# Design review: a helical minibinder for a hemerythrin-like protein

The target is a hemerythrin-like domain-containing protein from Alphaproteobacteria, and the sequence used here may be one domain of the full protein. The site is a largely helical surface, where hydrophobic side chains lie among histidines and acidic residues.

Target sequence: MKVGIPSVDFEHKALIDEINALGDLLETNTAVDKITARLGAIHALIEGHFALEEKIMLDMGYNGYHAHKEDHNRLLEQIRDIMDDTVVADQVDIAATLGARLDAWFSVHLRTFDRSFHTHIKS

The starting design is a 64-residue minibinder with three helices: PPSEAVRHFRRWALGLLLLFATTSGNHALAEAVRRLFDRHEASRGMLSDAEFRRGFREILRAVT

The two are predicted to dock like this:
């Protein structure tokens, strides 16, 4: 079932398309600049998603807005750091190194969300 | 069997999709992603390409 908000549904489809494109590049041992370009596109989608959430929080007067925004900024900086490290890394094992860095990024983010939202997400 | 890089990438990709679906309130998408994520973790990332594609197709249906 879709959420029924076109911008949110479009955002999810775009993210899935970019993730698939990145996966294809990693499977074909593609040049680092193409991989980092896809990471940049994913970073922009994440940034747009966070901005929408932050606007909703601000419009609602959500008390945790500043803490949430700080978490978002930190996470965006971390994925930017992964991109920068990928650009300067040698070509050996780029796929393995990138995968591990992104996986570690997700693990930190998942713990942060559990703490912030008191949600159903259990680690 | 999937390589270590593929296993890490799959875990990250599913995690990111779960994050987006959950924070957007898209419960159907979150449920589809969570199911594949749980199977991926239970298998220690060793799902065959066919098994993974099947789960990912469910995710695509939830988006469209």
């Amino acid at each position: 079932m879709k959420v029924g908000i076109p911008s949110v549904d479009f955002e999810h489809k775009a993210l899935i398309d970019e993730i698939n494109a990145l996966g294809d590049l990693l499977e074909t041992n593609t040049a680092v600049d193409k991989i980092t370009a896809r990471l940049g596109a994913i970073h922009a989608l994440i940034e747009g998603h966070f901005a929408l959430e932050e606007k909703i929080m601000l419009d609602m007067g959500y008390n945790g807005y500043h803490a949430h925004k700080e978490d978002h900024n930190r996470l965006l900086e971390q994925i930017r750091d992964i991109m920068d490290d990928t650009v300067v890394a040698d070509q050996v094992d780029i796929a393995a190194t990138l995968g591990a860095r992104l996986d570690a990024w997700f693990s930190v983010h998942l713990r942060t969300f559990d703490r912030s939202f008191h949600t159903h997400i259990k680690s | 069997p999937p390589s270590e890089a593929v296993r890490h990438f799959r875990r990250w990709a599913l995690g990111l999709l779960l994050l987006f679906a959950t924070t957007s309130g898209n419960h159907a998408l979150a449920e589809a992603v969570r199911r594949l994520f749980d199977r991926h973790e239970a298998s220690r990332g060793m799902l065959s390409d066919a098994e993974f594609r099947r789960g990912f197709r469910e995710i695509l249906r939830a988006v469209t």

The binder's first helix makes most of the contacts. It begins near target A96 and D103, crosses the hydrophobic stretch around L15, I19, I46 and W105, and ends near H12, H49 and E53. Structures and outcomes alike are computed predictions of this interface, and none comes from a laboratory measurement. Each candidate is built on and compared with the baseline, meaning the best design up to that point.

## The first helix and its polar flanks

The first candidate carries R11->A. Binder R11 forms a salt bridge with target D103, lies against F106 and hydrogen-bonds to S107. The predicted effect on binding is unfavorable. The variant has no reliable pose to inspect, but alanine offers neither charge pairing nor a side-chain hydrogen bond, which plausibly accounts for the loss.

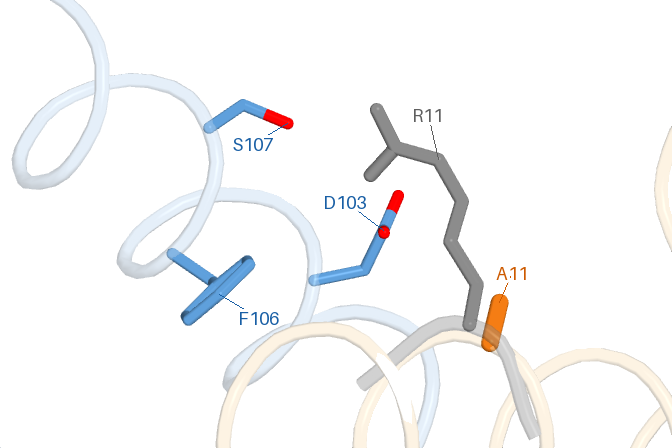
Binder R11->A beside target D103, F106 and S107, with the old side chain in gray, the new one in orange and target residues in blue. Each close-up shows one of several predicted models, with close polar atoms joined by dashes; the text counts only contacts that most of the models share.

The next candidate combines R11->W, L19->A and F20->L. Binder R11 pairs with target D103, binder L19 rests on target H109 and F113, and binder F20 sits among target E11, H12, L15, I46 and H49. The complex is predicted to be looser than the baseline's, and its geometry is uncertain. A charge is removed and two hydrophobic side chains shrink together, so no single substitution can be blamed.

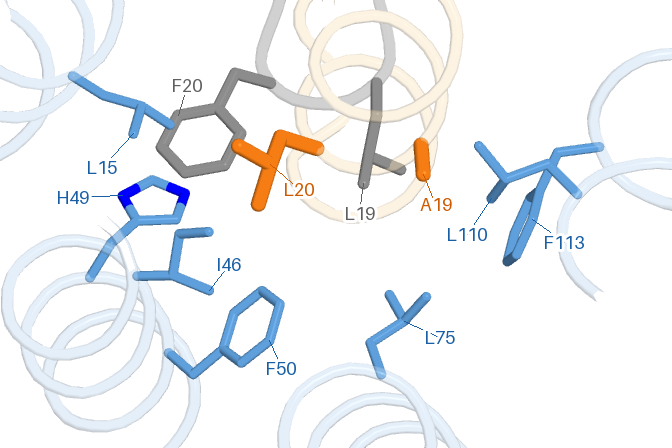
Binder F20->L and L19->A, with target residues including L15, I46, H49 and F113.

Another candidate brings together H8->F, F20->D and A28->L. Binder H8 lies over target G99 and A100 and hydrogen-bonds to D103, binder F20 occupies the patch around target L15 and I46, and binder A28 touches target M1. The modelled hold on the target is weaker, with no dependable placement. Burying aspartate in place of phenylalanine is a likely cost, although the other substitutions may contribute.

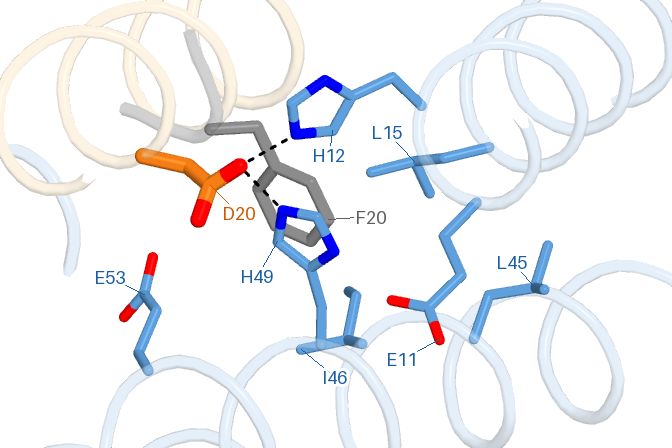
Binder F20->D, with target residues including E11, H12, L15, I46 and H49.

## The hydrophobic stretch and its borders

W12->F alters a binder residue that contacts target L22, I42, L102 and W105. This interface is predicted to bind better, and the candidate becomes the baseline. Binder F12 keeps target L102 and W105 and adds D103, while no longer reaching L22 or I42. Nearby, binder F9 gains target L102, although binder A5 and R11 give up some packing. The smaller ring may let the helix seat more comfortably.

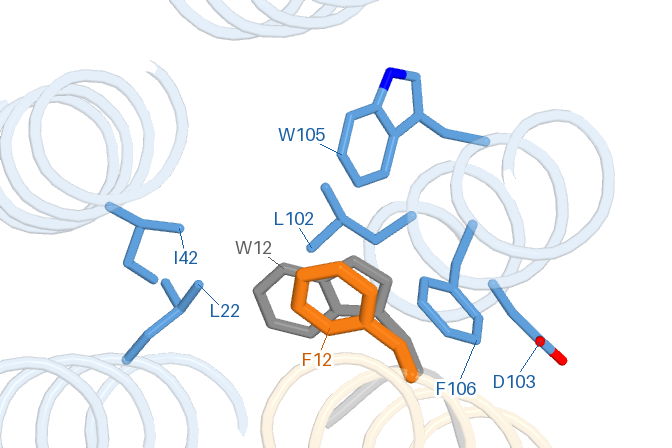
Binder W12->F among target L22, I42, L102, D103, W105 and F106.

H8->S replaces the binder histidine that covers target G99 and A100 and hydrogen-bonds to D103. The computed verdict on binding is unfavorable. Serine only grazes target A95 and G99, and other contacts lapse, including binder F9 with target L102 and binder F12 with target W105. It seems too short to support this end of the helix as histidine does.

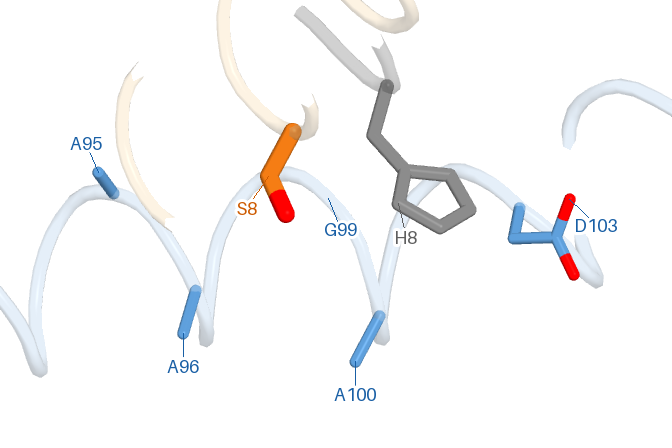
Binder H8->S beside target A95, A96, G99, A100 and D103.

F20->R changes the binder ring that now lies among target H12, L15, L45, I46 and H49. The complex is expected to be far looser than with the baseline. No trustworthy pose emerges, but the result agrees with the earlier candidates carrying leucine or aspartate here: this patch appears to prefer a large, uncharged ring.

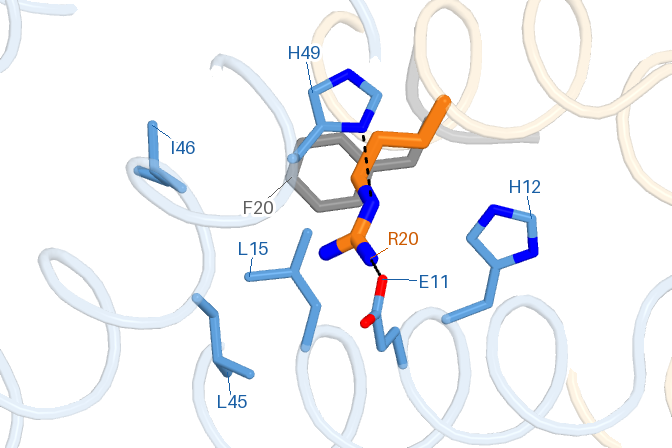
Binder F20->R among target E11, H12, L15, L45, I46 and H49.

L16->A, S24->N and G25->W are introduced together. Binder L16 rests against target L15 and I46, binder S24 hydrogen-bonds to target H12, and binder G25, in the following loop, brushes target V3. The predicted hold is much weaker, and the new contacts cannot be assigned. Lost hydrophobic bulk, an altered hydrogen bond and a turn deprived of glycine's flexibility are all possible causes.

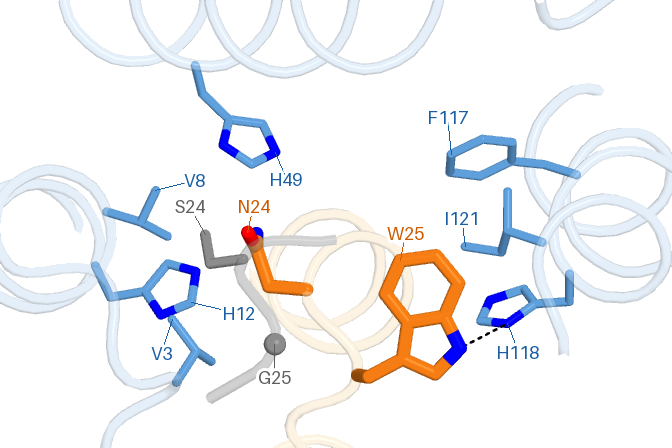
Binder S24->N and G25->W, with target residues including V3, V8, H12, H49 and F117.

F9->L concerns the binder ring spread across target I19, L22, G23, L26 and L102. The variant is predicted to bind worse, and its position on the target is unresolved. Because target G23 has no side chain, it may leave a shallow surface that a flat ring covers better than branched leucine can.

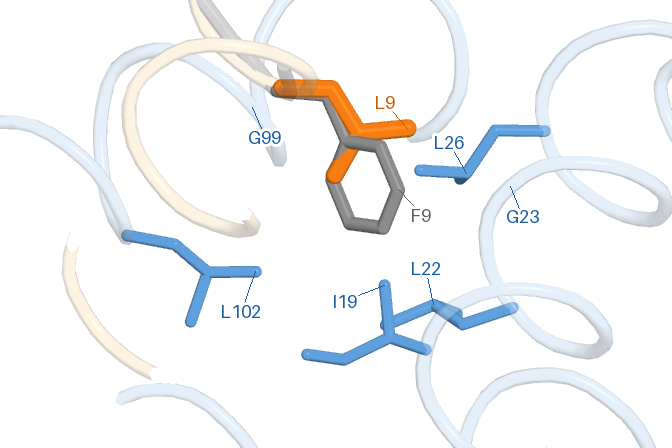
Binder F9->L, with the variant laid onto the earlier design's pose, beside target I19, L22, G23, L26, G99 and L102.

## The histidine-rich end and the adjoining rim

L19->Y replaces a binder leucine that touches target F106 and F113 in the current baseline. The predicted effect on binding is strongly favorable, and the substitution is carried forward. Tyrosine nestles among target H49, F50, E53, F106, H109 and L110, with hydrogen bonds to E53 and H109. Binder F12 also picks up target F106. The likely advantage is that this pocket is both aromatic and polar, so it can use the ring as well as the hydroxyl.

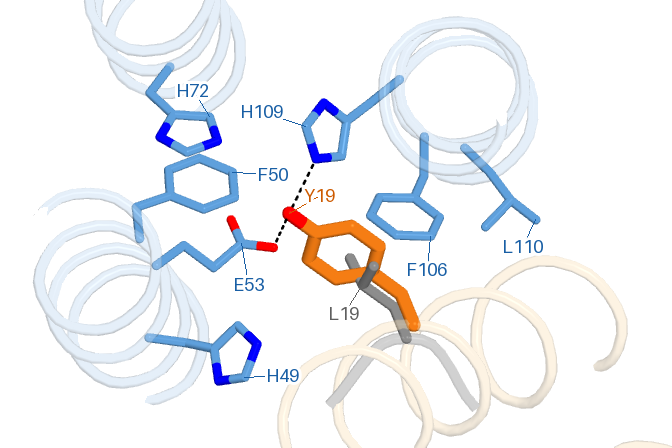
Binder L19->Y, with target residues including H49, F50, E53, F106 and H109.

N26->L falls in the binder loop after the first helix, where asparagine contacts target V3 and hydrogen-bonds to H12. The modelled complex is much looser than the baseline's and has no well-defined pose. Leucine is similar in size but has no polar group, which suggests that polarity matters here, either for the target contact or for the loop's own shape.

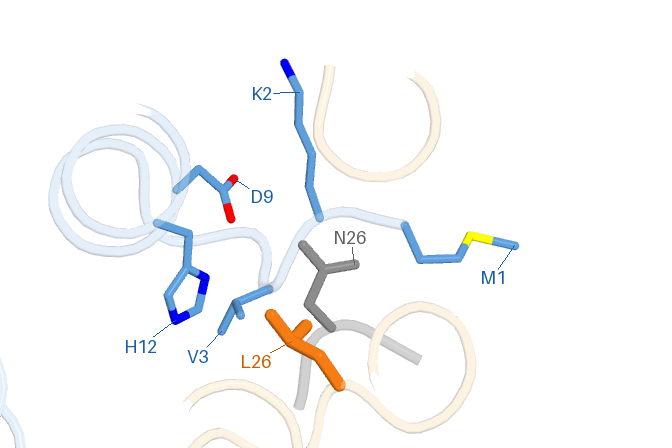
Binder N26->L beside target M1, K2, V3, D9 and H12.

F56->W, L60->E and T64->Q modify the binder's third helix and tail. Binder F56 leans on target I16 and N20, while binder L60 and T64 make only glancing contact with target I16 and K2, respectively. The predicted hold is stronger, and all three substitutions join the baseline.

Binder W56 now lies against target I19, both W56 and E60 hydrogen-bond to target N20, and binder Q64 makes a backbone hydrogen bond with target K2. Binder L17 loses its contact with target I19. Polar partners for this rim plausibly explain the gain, but the credit belongs to the group.

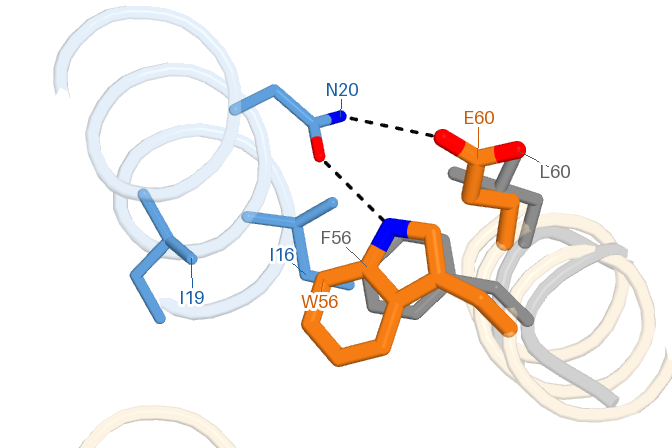
Binder F56->W and L60->E beside target I16, I19 and N20.

The next candidate carries A21->Q, T23->K and L29->H. Binder A21 skims target H12, binder L29 rests against that same histidine, and binder T23 hydrogen-bonds to target H49 while touching E53 and F113. The interface is computed to bind far worse. Binder H29 gains a hydrogen bond to target H12 and binder Q21 makes only faint contacts, while binder K23 retains target E53 but loses H49 and F113. The pose shifts, and binder A5, H8 and F9 shed contacts. Three larger side chains may crowd this end and displace the helix.

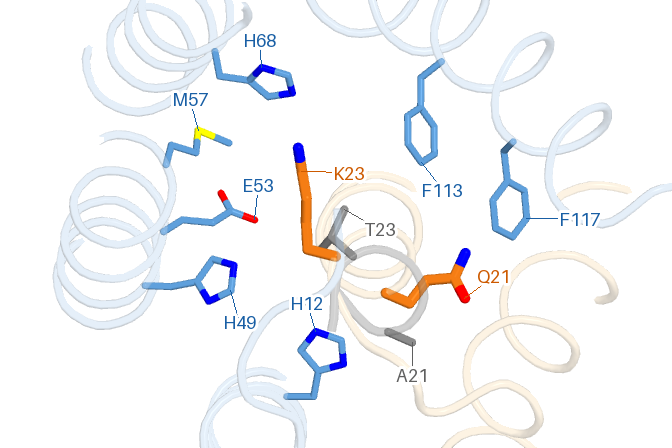
Binder T23->K and A21->Q, with target residues including H12, H49, E53, F113 and F117.

N26->E returns to the binder asparagine that touches target V3 and hydrogen-bonds to H12. The predicted effect on binding is about neutral, so the baseline keeps asparagine. Glutamate stays against target H12 without the hydrogen bond and brings its negative charge near target D9. Set beside the leucine result, this suggests that a polar side chain matters more than that particular bond.

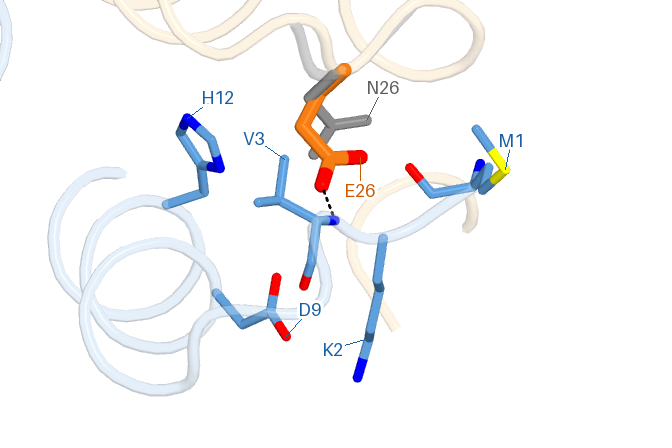
Binder N26->E beside target M1, K2, V3, D9 and H12.

## Contacts along the length of the site

F9->Y, Y19->H and N26->E form one candidate. Binder F9 covers target I19, L22, G23, L26 and G99, binder Y19 hydrogen-bonds to target E53 and H109, and binder N26 to target H12. The complex is predicted to be about as tight as the baseline's, and none of the substitutions is kept.

Binder Y9 preserves the ring's packing and adds hydrogen bonds to the backbone of target I19 and G23. Binder H19 keeps the bond to target E53 but fills less of the pocket, and binder E26 again sits near target D9. Gains and losses may cancel, or each change may simply be tolerated.

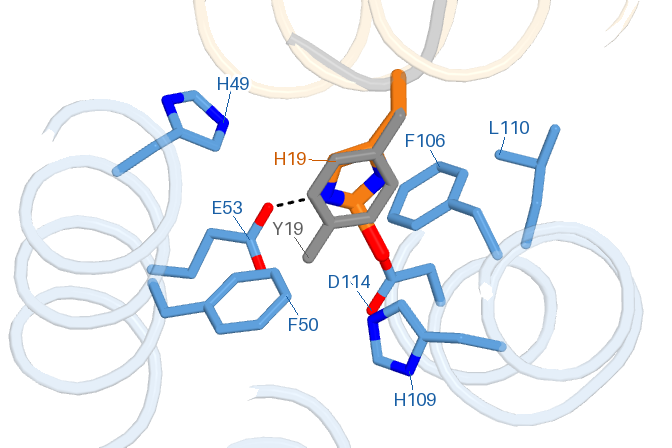
Binder Y19->H, with target residues including H49, F50, E53, F106 and H109.

R11->N, Y19->F and W56->L involve the binder's salt bridge to target D103, its hydrogen bonds to target E53 and H109, and its contacts with target I19 and N20, respectively. The expected hold is much weaker. Binder N11 hydrogen-bonds to target D103 without pairing charges, binder F19 stays in the pocket without tyrosine's hydrogen bonds, and binder L56 scarcely reaches the target. These losses probably add up, though their shares cannot be separated.

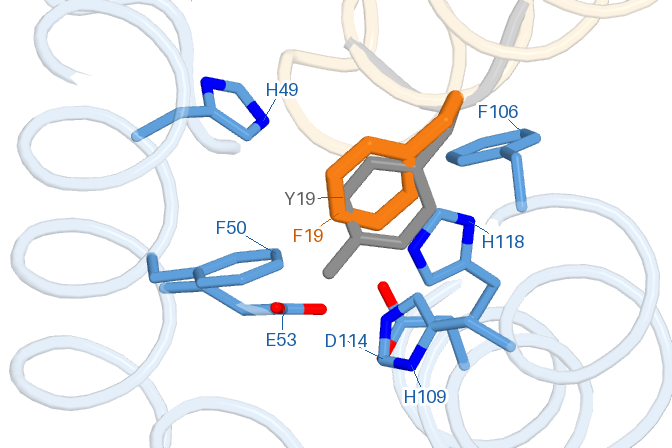
Binder Y19->F, with target residues including H49, F50, E53, F106, H109 and D114.

A5->V changes the binder alanine that sits against target A96. The resulting interface is predicted to bind worse. Valine only brushes target V92 and A95, binder H8 loses target A100 and its hydrogen bond to D103, and binder F9 loses target G99. The branched side chain may prop the start of the helix away from the surface.

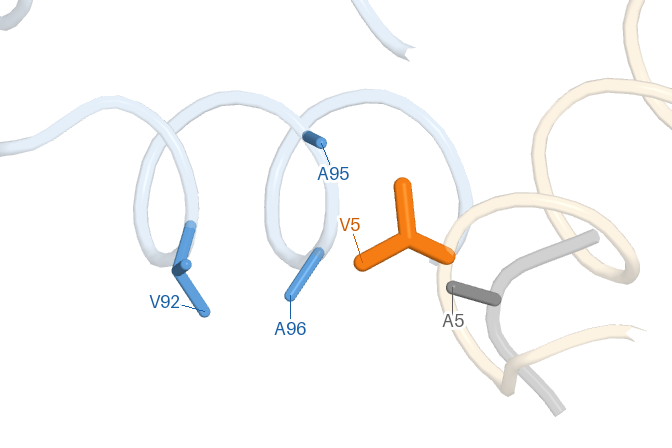
Binder A5->V beside target V92, A95 and A96.

## The interface as a whole

The best design overall carries W12->F, L19->Y, F56->W, L60->E and T64->Q. It is predicted to bind far better than the starting design, and its interface is modelled with confidence.

Final sequence: PPSEAVRHFRRFALGLLLYFATTSGNHALAEAVRRLFDRHEASRGMLSDAEFRRGWREIERAVQ

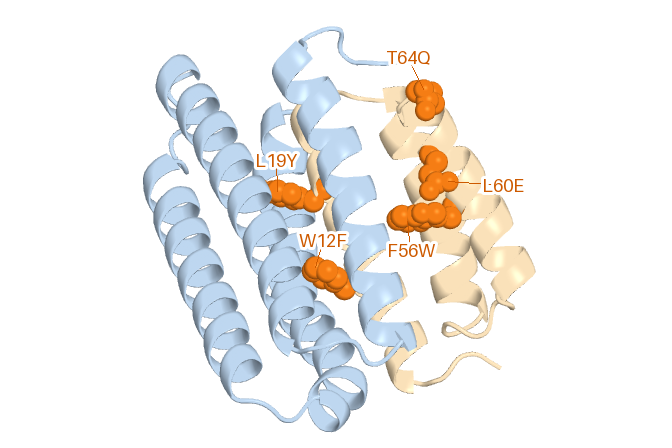
The whole final complex, with the target in pale blue, the binder in pale orange and the side chains that differ from the start as orange spheres.

The predictions favor a binder whose first helix lays a row of aromatic side chains along the site. That means a flat ring at position 9 over target G23, phenylalanine in preference to tryptophan at 12, and phenylalanine at 20 against target L15 and I46. Tyrosine at binder position 19, reaching target E53 and H109, has the strongest support of any single substitution.

Around that row, they favor a small binder residue at 5, histidine at 8 and arginine at 11 facing target D103, and a polar loop residue at 26. Binder W56, E60 and Q64 are supported as a set, with hydrogen bonds to target N20 and K2. The case for keeping binder L16, T23, S24 and G25 rests only on combined substitutions.

The predictions argue against a charge at binder position 20, leucine at 9 or 26, short side chains at 8 or 11, and valine at 5. They also disfavor enlarging positions 21, 23 and 29 together, where the binder approaches target H12 and H49.